# A minibinder against a YCII-related domain protein from Bacillota

The binder covered a mostly helical face of the target, a YCII-related domain-containing protein from Bacillota, along with a neighbouring strand and loops. Hydrophobic side chains lay there among lysines and glutamates.

Target sequence: MREYIYVLKLKQAYHDEKSWTKVHHKIIEEHFMRLKKHCEEGLVVTAGKTDAVDEKGFGIVVFLAENDEEAEVFMKEDPAVLKGMMTAEVFPYRTALLKK

Starting binder, 87 residues: SMNYTEEELEEKSNEELLDILREQARGASQELDFEVFFAKYALEEGESKEKIKELLEKLIEEAKERSDERSEYIIKVAKIVLERLNQ

Folding the sequences together gives this model.
Amino acid sequence: MREYIYVLKLKQAYHDEKSWTKVHHKIIEEHFMRLKKHCEEGLVVTAGKTDAVDEKGFGIVVFLAENDEEAEVFMKEDPAVLKGMMTAEVFPYRTALLKK
Amino acid sequence: SMNYTEEELEEKSNEELLDILREQARGASQELDFEVFFAKYALEEGESKEKIKELLEKLIEEAKERSDERSEYIIKVAKIVLERLNQ
């Protein structure tokens, strides 16, 4: 297992939560619940997002995968990416410090 | 410092209590904020009492893992809503 990070950005159309439909809310719920489950299982090391939700905003997911190809699959399977609310890019990564 | 007393909280609607929860959860953690967001949306959309209870129970469980005054207040407010849904 190797460490990777994927960086998430909400597409501009979704920067205002007030504009989200029921489908959008469901996608975000699925996205969060998937990350929470993988974090509880140890596959996701940490996940978070900026307070900003505009063009400066982003989220991160630090996670474990066997190789680059599996890491890309894991990122692309994120419901927010798969269903088109967010864009993402994955990189090899190494956590240097993590507070206990 | 703007915490309501228990008597004041009992006078509020579930919608108002969930708004209070959202404000408090934003100051606590992103996880708690999402959990309140999901519960609030479920109430607004008229989801089943069962679903809303499940979300609130999860919120309370996560808040109990913290050891701060804000989380205790979140638990207090969430329990009022949960108790009303049990009636």
């Amino acid at each position: 297992m190797r460490e990777y990070i994927y960086v998430l950005k909400l597409k501009q159309a979704y920067h205002d939560e007030k504009s989200w439909t029921k489908v959008h809310h469901k996608i975000i719920e699925e996205h969060f619940m998937r990350l929470k489950k993988h974090c509880e299982e140890g596959l996701v090391v940490t996940a978070g997002k900026t307070d900003a939700v505009d063009e400066k905003g982003f989220g991160i997911v630090v996670f474990l995968a066997e190789n680059d190809e599996e890491a890309e699959v894991f990122m692309k399977e994120d419901p927010a990416v798969l269903k088109g609310m967010m864009t993402a890019e994955v990189f090899p990564y190494r956590t240097a410090l993590l507070k206990k | 410092s703007m915490n309501y007393t228990e008597e004041e909280l009992e006078e509020k609607s579930n919608e108002e209590l969930l708004d209070i929860l959202r404000e408090q959860a934003r100051g606590a953690s992103q996880e708690l904020d999402f959990e309140v967001f999901f519960a609030k949306y479920a109430l607004e959309e008229g989801e089943s009492k069962e679903k809303i209870k499940e979300l609130l129970e999860k919120l309370i469980e996560e808040a109990k893992e913290r050891s701060d005054e804000r989380s205790e207040y979140i638990i207090k407010v969430a329990k009022i809503v949960l108790e009303r849904l049990n009636q």

All structures and binding outcomes here were computed predictions, not measurements. Each variant was made from the best design so far, the incumbent, and compared with it. Residues belong to the binder unless identified as the target's.

## Helix 3 and its flanking helices

The first variant combined Glu31 to Gln with Phe38 to Pro, both in helix 3. Glu31 had touched target Phe32 and formed a salt bridge with target Lys36, while Phe38 had rested on target Glu29, Phe32 and Met33. The variant was predicted to bind less tightly than the incumbent. It could not be placed reliably on the target. Proline probably disturbed the helix, though the lost ring or charge may also have mattered.

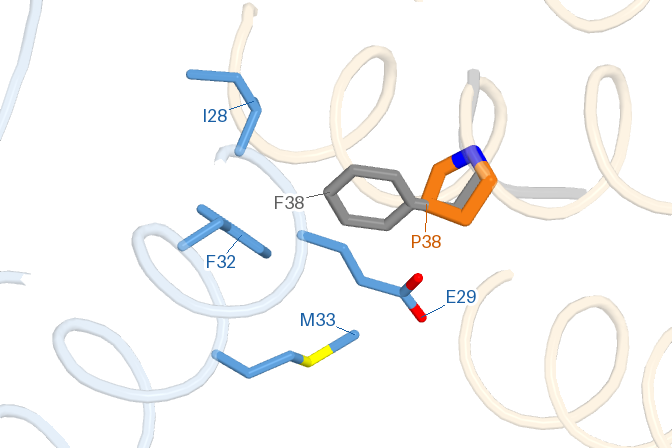
Phe38 to Pro, overlaid on the earlier pose, with the old side chain gray, the new one orange and target Ile28, Glu29, Phe32 and Met33 blue. Dashes in these pictures mark polar contacts in a single prediction; the text counts only contacts that most of the models share.

Gln24 to Glu changed a helix 2 residue with no lasting target contact. Compared with the incumbent, this binder showed a predicted gain in affinity, and the mutation was kept. Glu24 made no lasting contact either, so the contacts did not explain the gain.

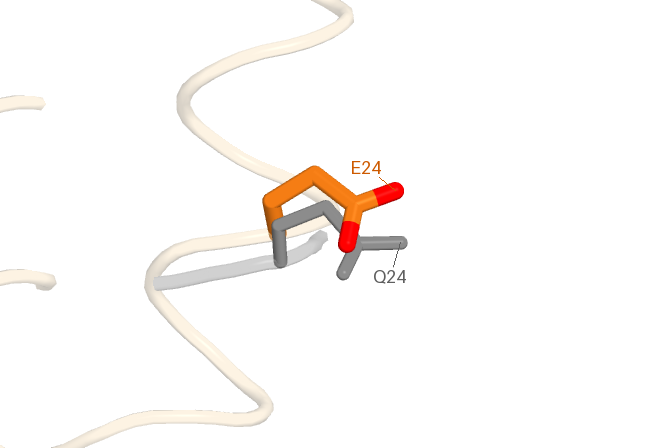
Gln24 to Glu, with no target residue near enough to draw.

Phe38 to Leu replaced the ring lying against target Ile28, Glu29, Phe32 and Met33. The variant's modelled hold was far looser than the incumbent's. No dependable binding position emerged, suggesting that this patch needed the size or flat face of the ring as well as its hydrophobicity.

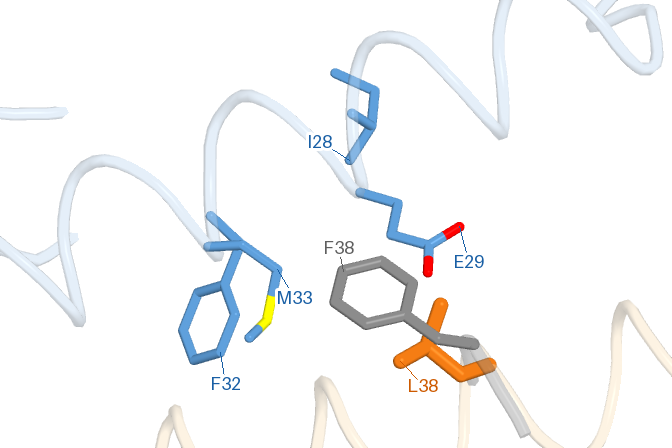
Phe38 to Leu beside target Ile28, Glu29, Phe32 and Met33.

Glu62 to Lys reversed a helix 4 charge that had paired with target Lys36 while lying near target Glu40. The variant was expected to bind far less tightly than the incumbent. Its placement was uncertain. Repulsion from target Lys36 probably outweighed any new attraction to the glutamate.

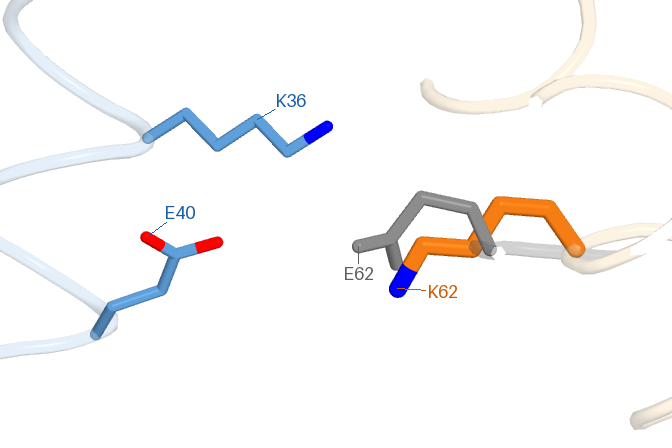
Glu62 to Lys beside target Lys36 and Glu40.

Tyr41 to Pro came with Leu55 to Met. Tyr41, in helix 3, had leaned on target Lys22 and His25, and Leu55, in helix 4, had grazed target Glu29. Relative to the incumbent, the pair brought a large loss of computed affinity. No convincing complex formed. Trading a contacting ring for a helix breaker was the likelier cause, but neither mutation was tested alone.

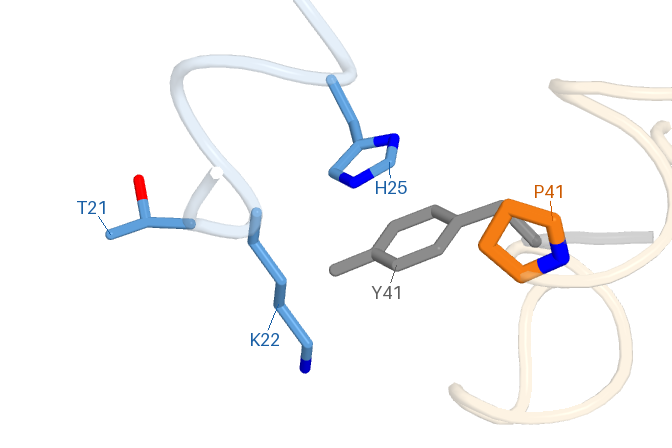
Tyr41 to Pro, overlaid on the earlier pose, beside target Thr21, Lys22 and His25.

Phe34 to Tyr added a hydroxyl to a helix 3 ring seated against target Ile28, Phe32 and Lys49. Judged against the incumbent, the predicted hold was firmer, and the variant took its place. Tyr34 kept the same partners, while Tyr41 gained a hydrogen bond to the backbone of target Lys22. A polar tip may have suited a site where hydrophobic residues met a lysine.

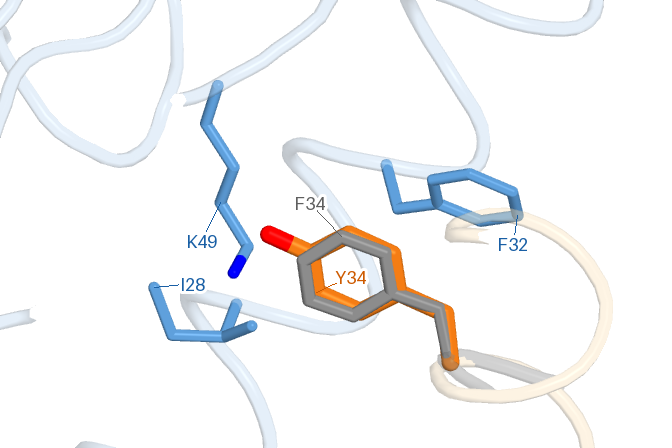
Phe34 to Tyr among target Ile28, Phe32 and Lys49.

## Around the target's Glu17, Trp20 and His25

Phe37 to Pro was paired with Leu55 to Tyr. Phe37, in helix 3, had covered target Glu17, Trp20 and His25, whereas Leu55 had only brushed target Glu29. The variant was predicted to bind much less tightly than the incumbent. It had no reliable docked position. Proline plausibly distorted the main binding helix, although the bulkier tyrosine could have contributed.

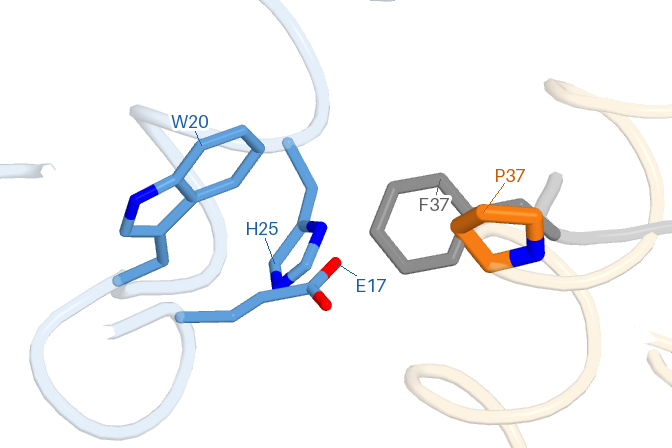
Phe37 to Pro beside target Glu17, Trp20 and His25.

Arg22 to Leu replaced a helix 2 residue that had formed a salt bridge with target Glu17. Compared with the incumbent, this binder showed a large predicted loss of affinity. Its contacts could not be assigned with confidence. Leucine cannot pair with a carboxylate, so the bridge was probably an important anchor.

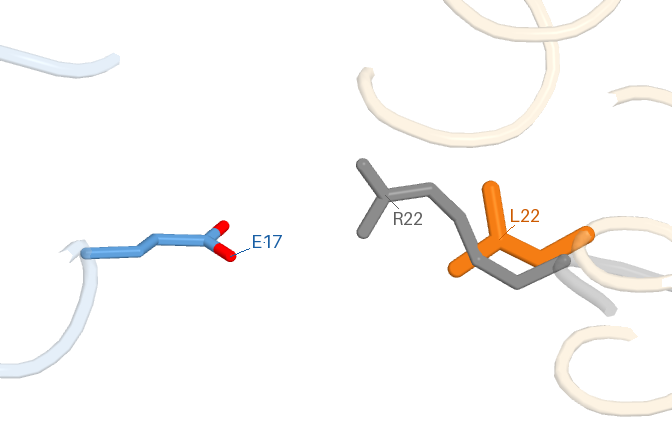
Arg22 to Leu beside target Glu17.

Glu45 to Asp shortened a helix 3 side chain that had lain against target Lys22 and paired with its charge. The modelled hold was firmer than the incumbent's, and the mutation was carried forward. Asp45 gave up the salt bridge but still touched that lysine, hydrogen bonded to it through its own backbone, and also hydrogen bonded to target His25. Tyr41 switched from target Lys22 to target Glu17, forming a hydrogen bond there. Phe37 reached target Ile28, and Glu31 left target Phe32. The shorter acid may have allowed a closer polar fit.

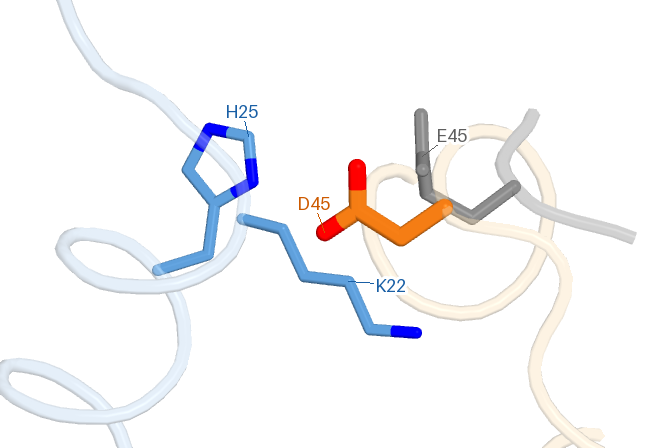
Glu45 to Asp beside target Lys22 and His25.

Asp45 to His then replaced this new partner of target Lys22 and His25. The variant was expected to bind far less tightly than the incumbent. No trustworthy arrangement was found, perhaps because a larger, mostly neutral ring could not reproduce the aspartate's hydrogen bonding.

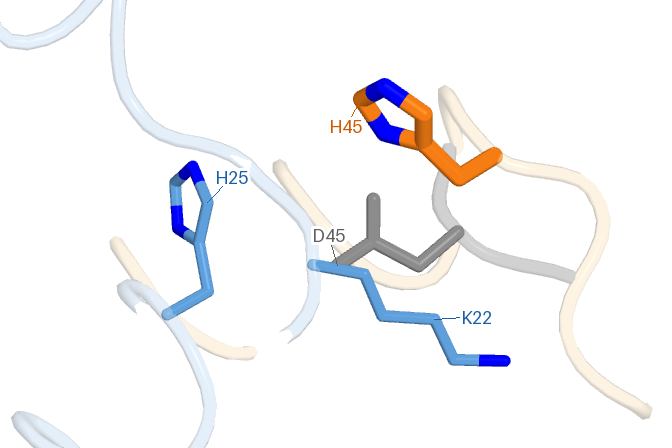
Asp45 to His beside target Lys22 and His25.

## The faces of helices 3 and 4

Glu35 to Leu removed one of the helix 3 acids paired with target Lys36. Relative to the incumbent, the binder gained predicted affinity, and Leu35 was retained. It made only glancing contact with target Met33, while Glu31 regained target Phe32 and Phe37 lost target Ile28. With Glu31 and Glu62 also serving the lysine, this acid may have been dispensable, and leucine favors helices.

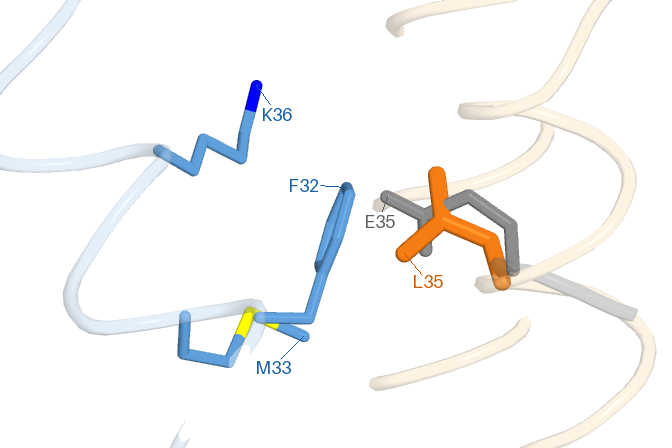
Glu35 to Leu near target Phe32, Met33 and Lys36.

Glu65 to Lys reversed a helix 4 charge that had no persistent target partner. The computed hold was about as firm as that of the incumbent, which stayed in place. Lys65 also found no partner, consistent with a position outside the interface.

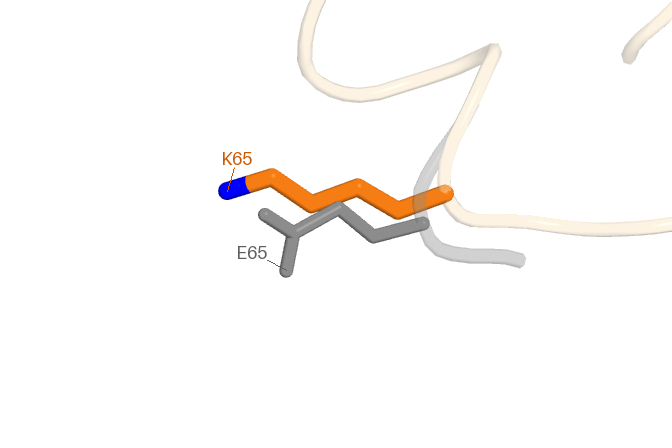
Glu65 to Lys, with no target residue near enough to draw.

Phe38 to Asn came with Lys58 to Val. Phe38 had covered target Ile28, Glu29, Phe32 and Met33, and Lys58, in helix 4, had just reached that methionine. The variant was predicted to bind far less tightly than the incumbent. It could not be positioned reliably. Losing the ring was probably enough, given the earlier leucine result, though valine's share was unknown.

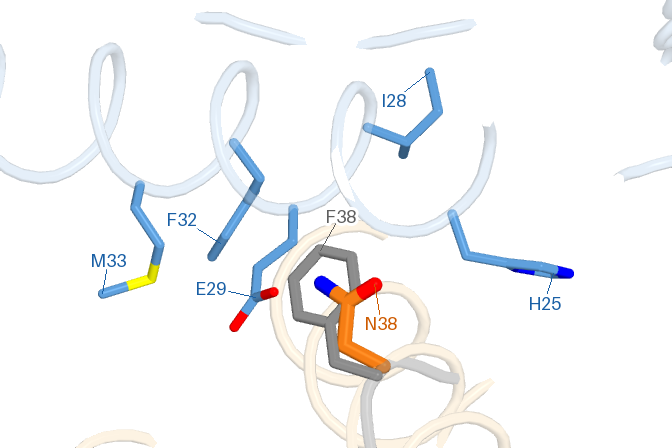
Phe38 to Asn beside target His25, Ile28, Glu29, Phe32 and Met33.

## Along helix 3, from the target's Lys22 to its Lys36

Asp45 to His recurred, now alongside Leu35, again replacing the hydrogen bond partner of target Lys22 and His25. Compared with the incumbent, the binder showed a predicted loss of affinity. His45 only skimmed target Lys22, which Tyr41 now touched. Tyr34 lost its packing against target Ile28, Tyr41 its packing against target Glu17, and loop residue Glu47 its salt bridge with target Lys26. The ring seemed to unsettle contacts well beyond its own.

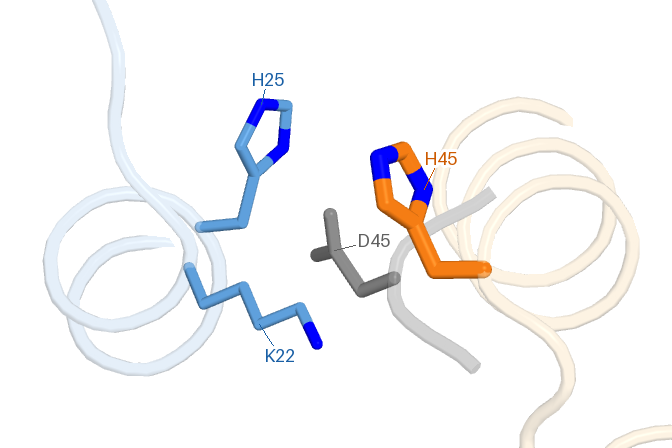
Asp45 to His in the Leu35 background, beside target Lys22 and His25.

Glu31 to Asp shortened the acid that had touched target Phe32 and paired with target Lys36. Judged against the incumbent, the modelled hold was far looser. Asp31 kept the packing but lost the salt bridge, which suggested that the charge needed glutamate's reach.

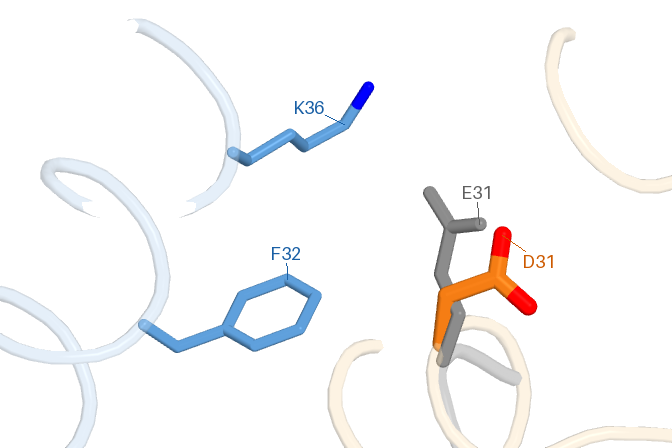
Glu31 to Asp beside target Phe32 and Lys36.

Glu31 to Met was combined with Tyr41 to Gln. Glu31 had engaged target Phe32 and Lys36, while Tyr41 had touched target Glu17 and His25, hydrogen bonding to the former. The variant was expected to bind much less tightly than the incumbent. Met31 touched both old partners without a salt bridge, and Gln41 kept only target His25, now with a hydrogen bond. Arg22 lost its bridge to target Glu17, and Tyr34 left target Ile28. Losing polar anchors at both ends was a plausible cause, but the mutations' shares could not be separated.

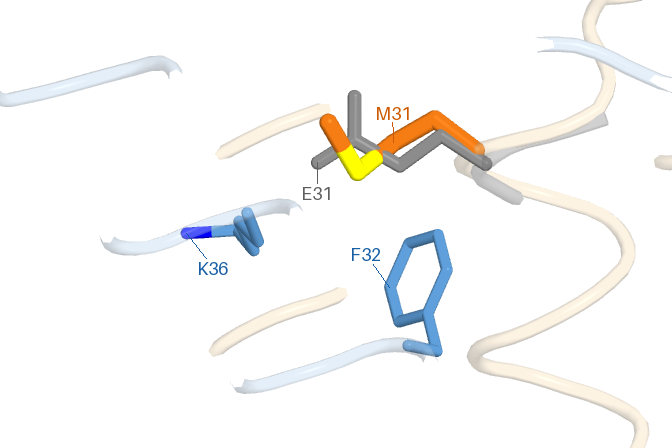
Glu31 to Met beside target Phe32 and Lys36.

Phe37 to Met came with Lys58 to Met. Phe37 had lain against target Glu17, Trp20 and His25, and Lys58 had grazed target Met33. The pair gave a predicted gain in affinity over the incumbent, and both were kept. Met37 touched only target Trp20, which Tyr41 now also reached, and Met58 settled against target Met33. A flexible Met37 may have made room for the tyrosine, or Met58 may have added useful hydrophobic contact, but neither was isolated.

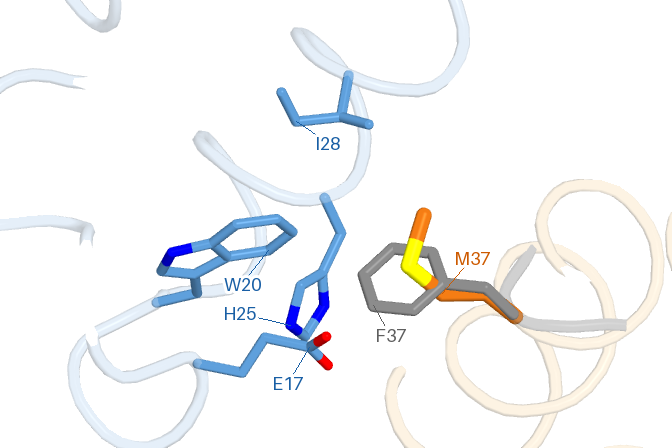
Phe37 to Met near target Glu17, Trp20, His25 and Ile28.

Tyr41 to Leu replaced the ring that had hydrogen bonded to target Glu17 and rested on target Trp20 and His25. The computed hold was far looser than the incumbent's. Leu41 retained only target His25. Arg22 lost its bridge to target Glu17, Met37 its contact with target Trp20, and Asp45 its hydrogen bond to target His25. Leu35 reached target Phe32, while Lys51 approached the like charge of target Lys26. Tyrosine's ring and hydroxyl probably organized this end of the interface.

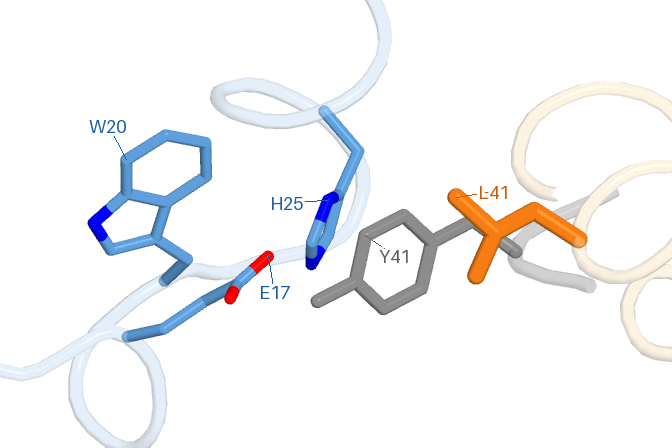
Tyr41 to Leu beside target Glu17, Trp20 and His25.

## The whole interface

The best design carried Gln24 to Glu, Phe34 to Tyr, Glu35 to Leu, Phe37 to Met, Glu45 to Asp and Lys58 to Met. It was predicted to bind far better than the starting binder, with a confidently modelled interface.

Final sequence: SMNYTEEELEEKSNEELLDILREEARGASQELDYLVMFAKYALEDGESKEKIKELLEMLIEEAKERSDERSEYIIKVAKIVLERLNQ

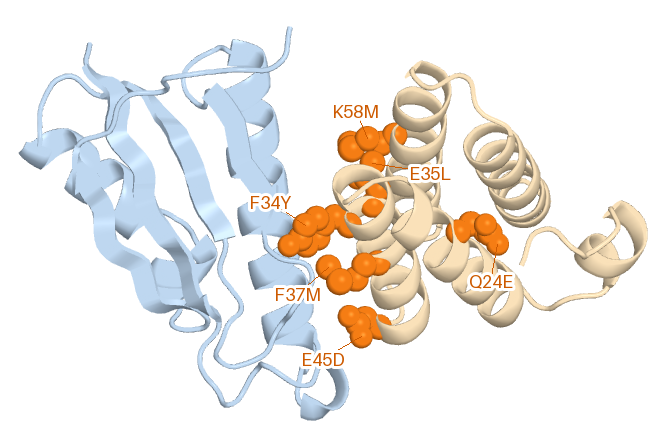
The final complex, with the target pale blue, the binder pale orange and side chains that differ from the start as orange spheres.

The predictions favored a helix 3 presenting three aromatic side chains: Tyr34 against target Ile28, Phe32 and Lys49, Phe38 on the patch around target Phe32 and Met33, and Tyr41 among target Glu17, Trp20 and His25. Beside them, they preferred leucine at binder position 35 and methionines at 37 and 58, the last two tested only together.

Around this core, they favored polar side chains of suitable charge and length: Arg22 for target Glu17, a long acid at binder position 31 plus Glu62 for target Lys36, and the short Asp45 for target Lys22 and His25. Glu47 and Lys51 formed further salt bridges, with target Lys26 and Glu29 respectively, but were never varied. The predictions argued against non-aromatic replacements for Phe38 or Tyr41, removing Arg22, shortening Glu31, and putting histidine at binder position 45 or a positive charge at 62. Every variant with proline in helix 3 was also disfavored, although each carried a second mutation.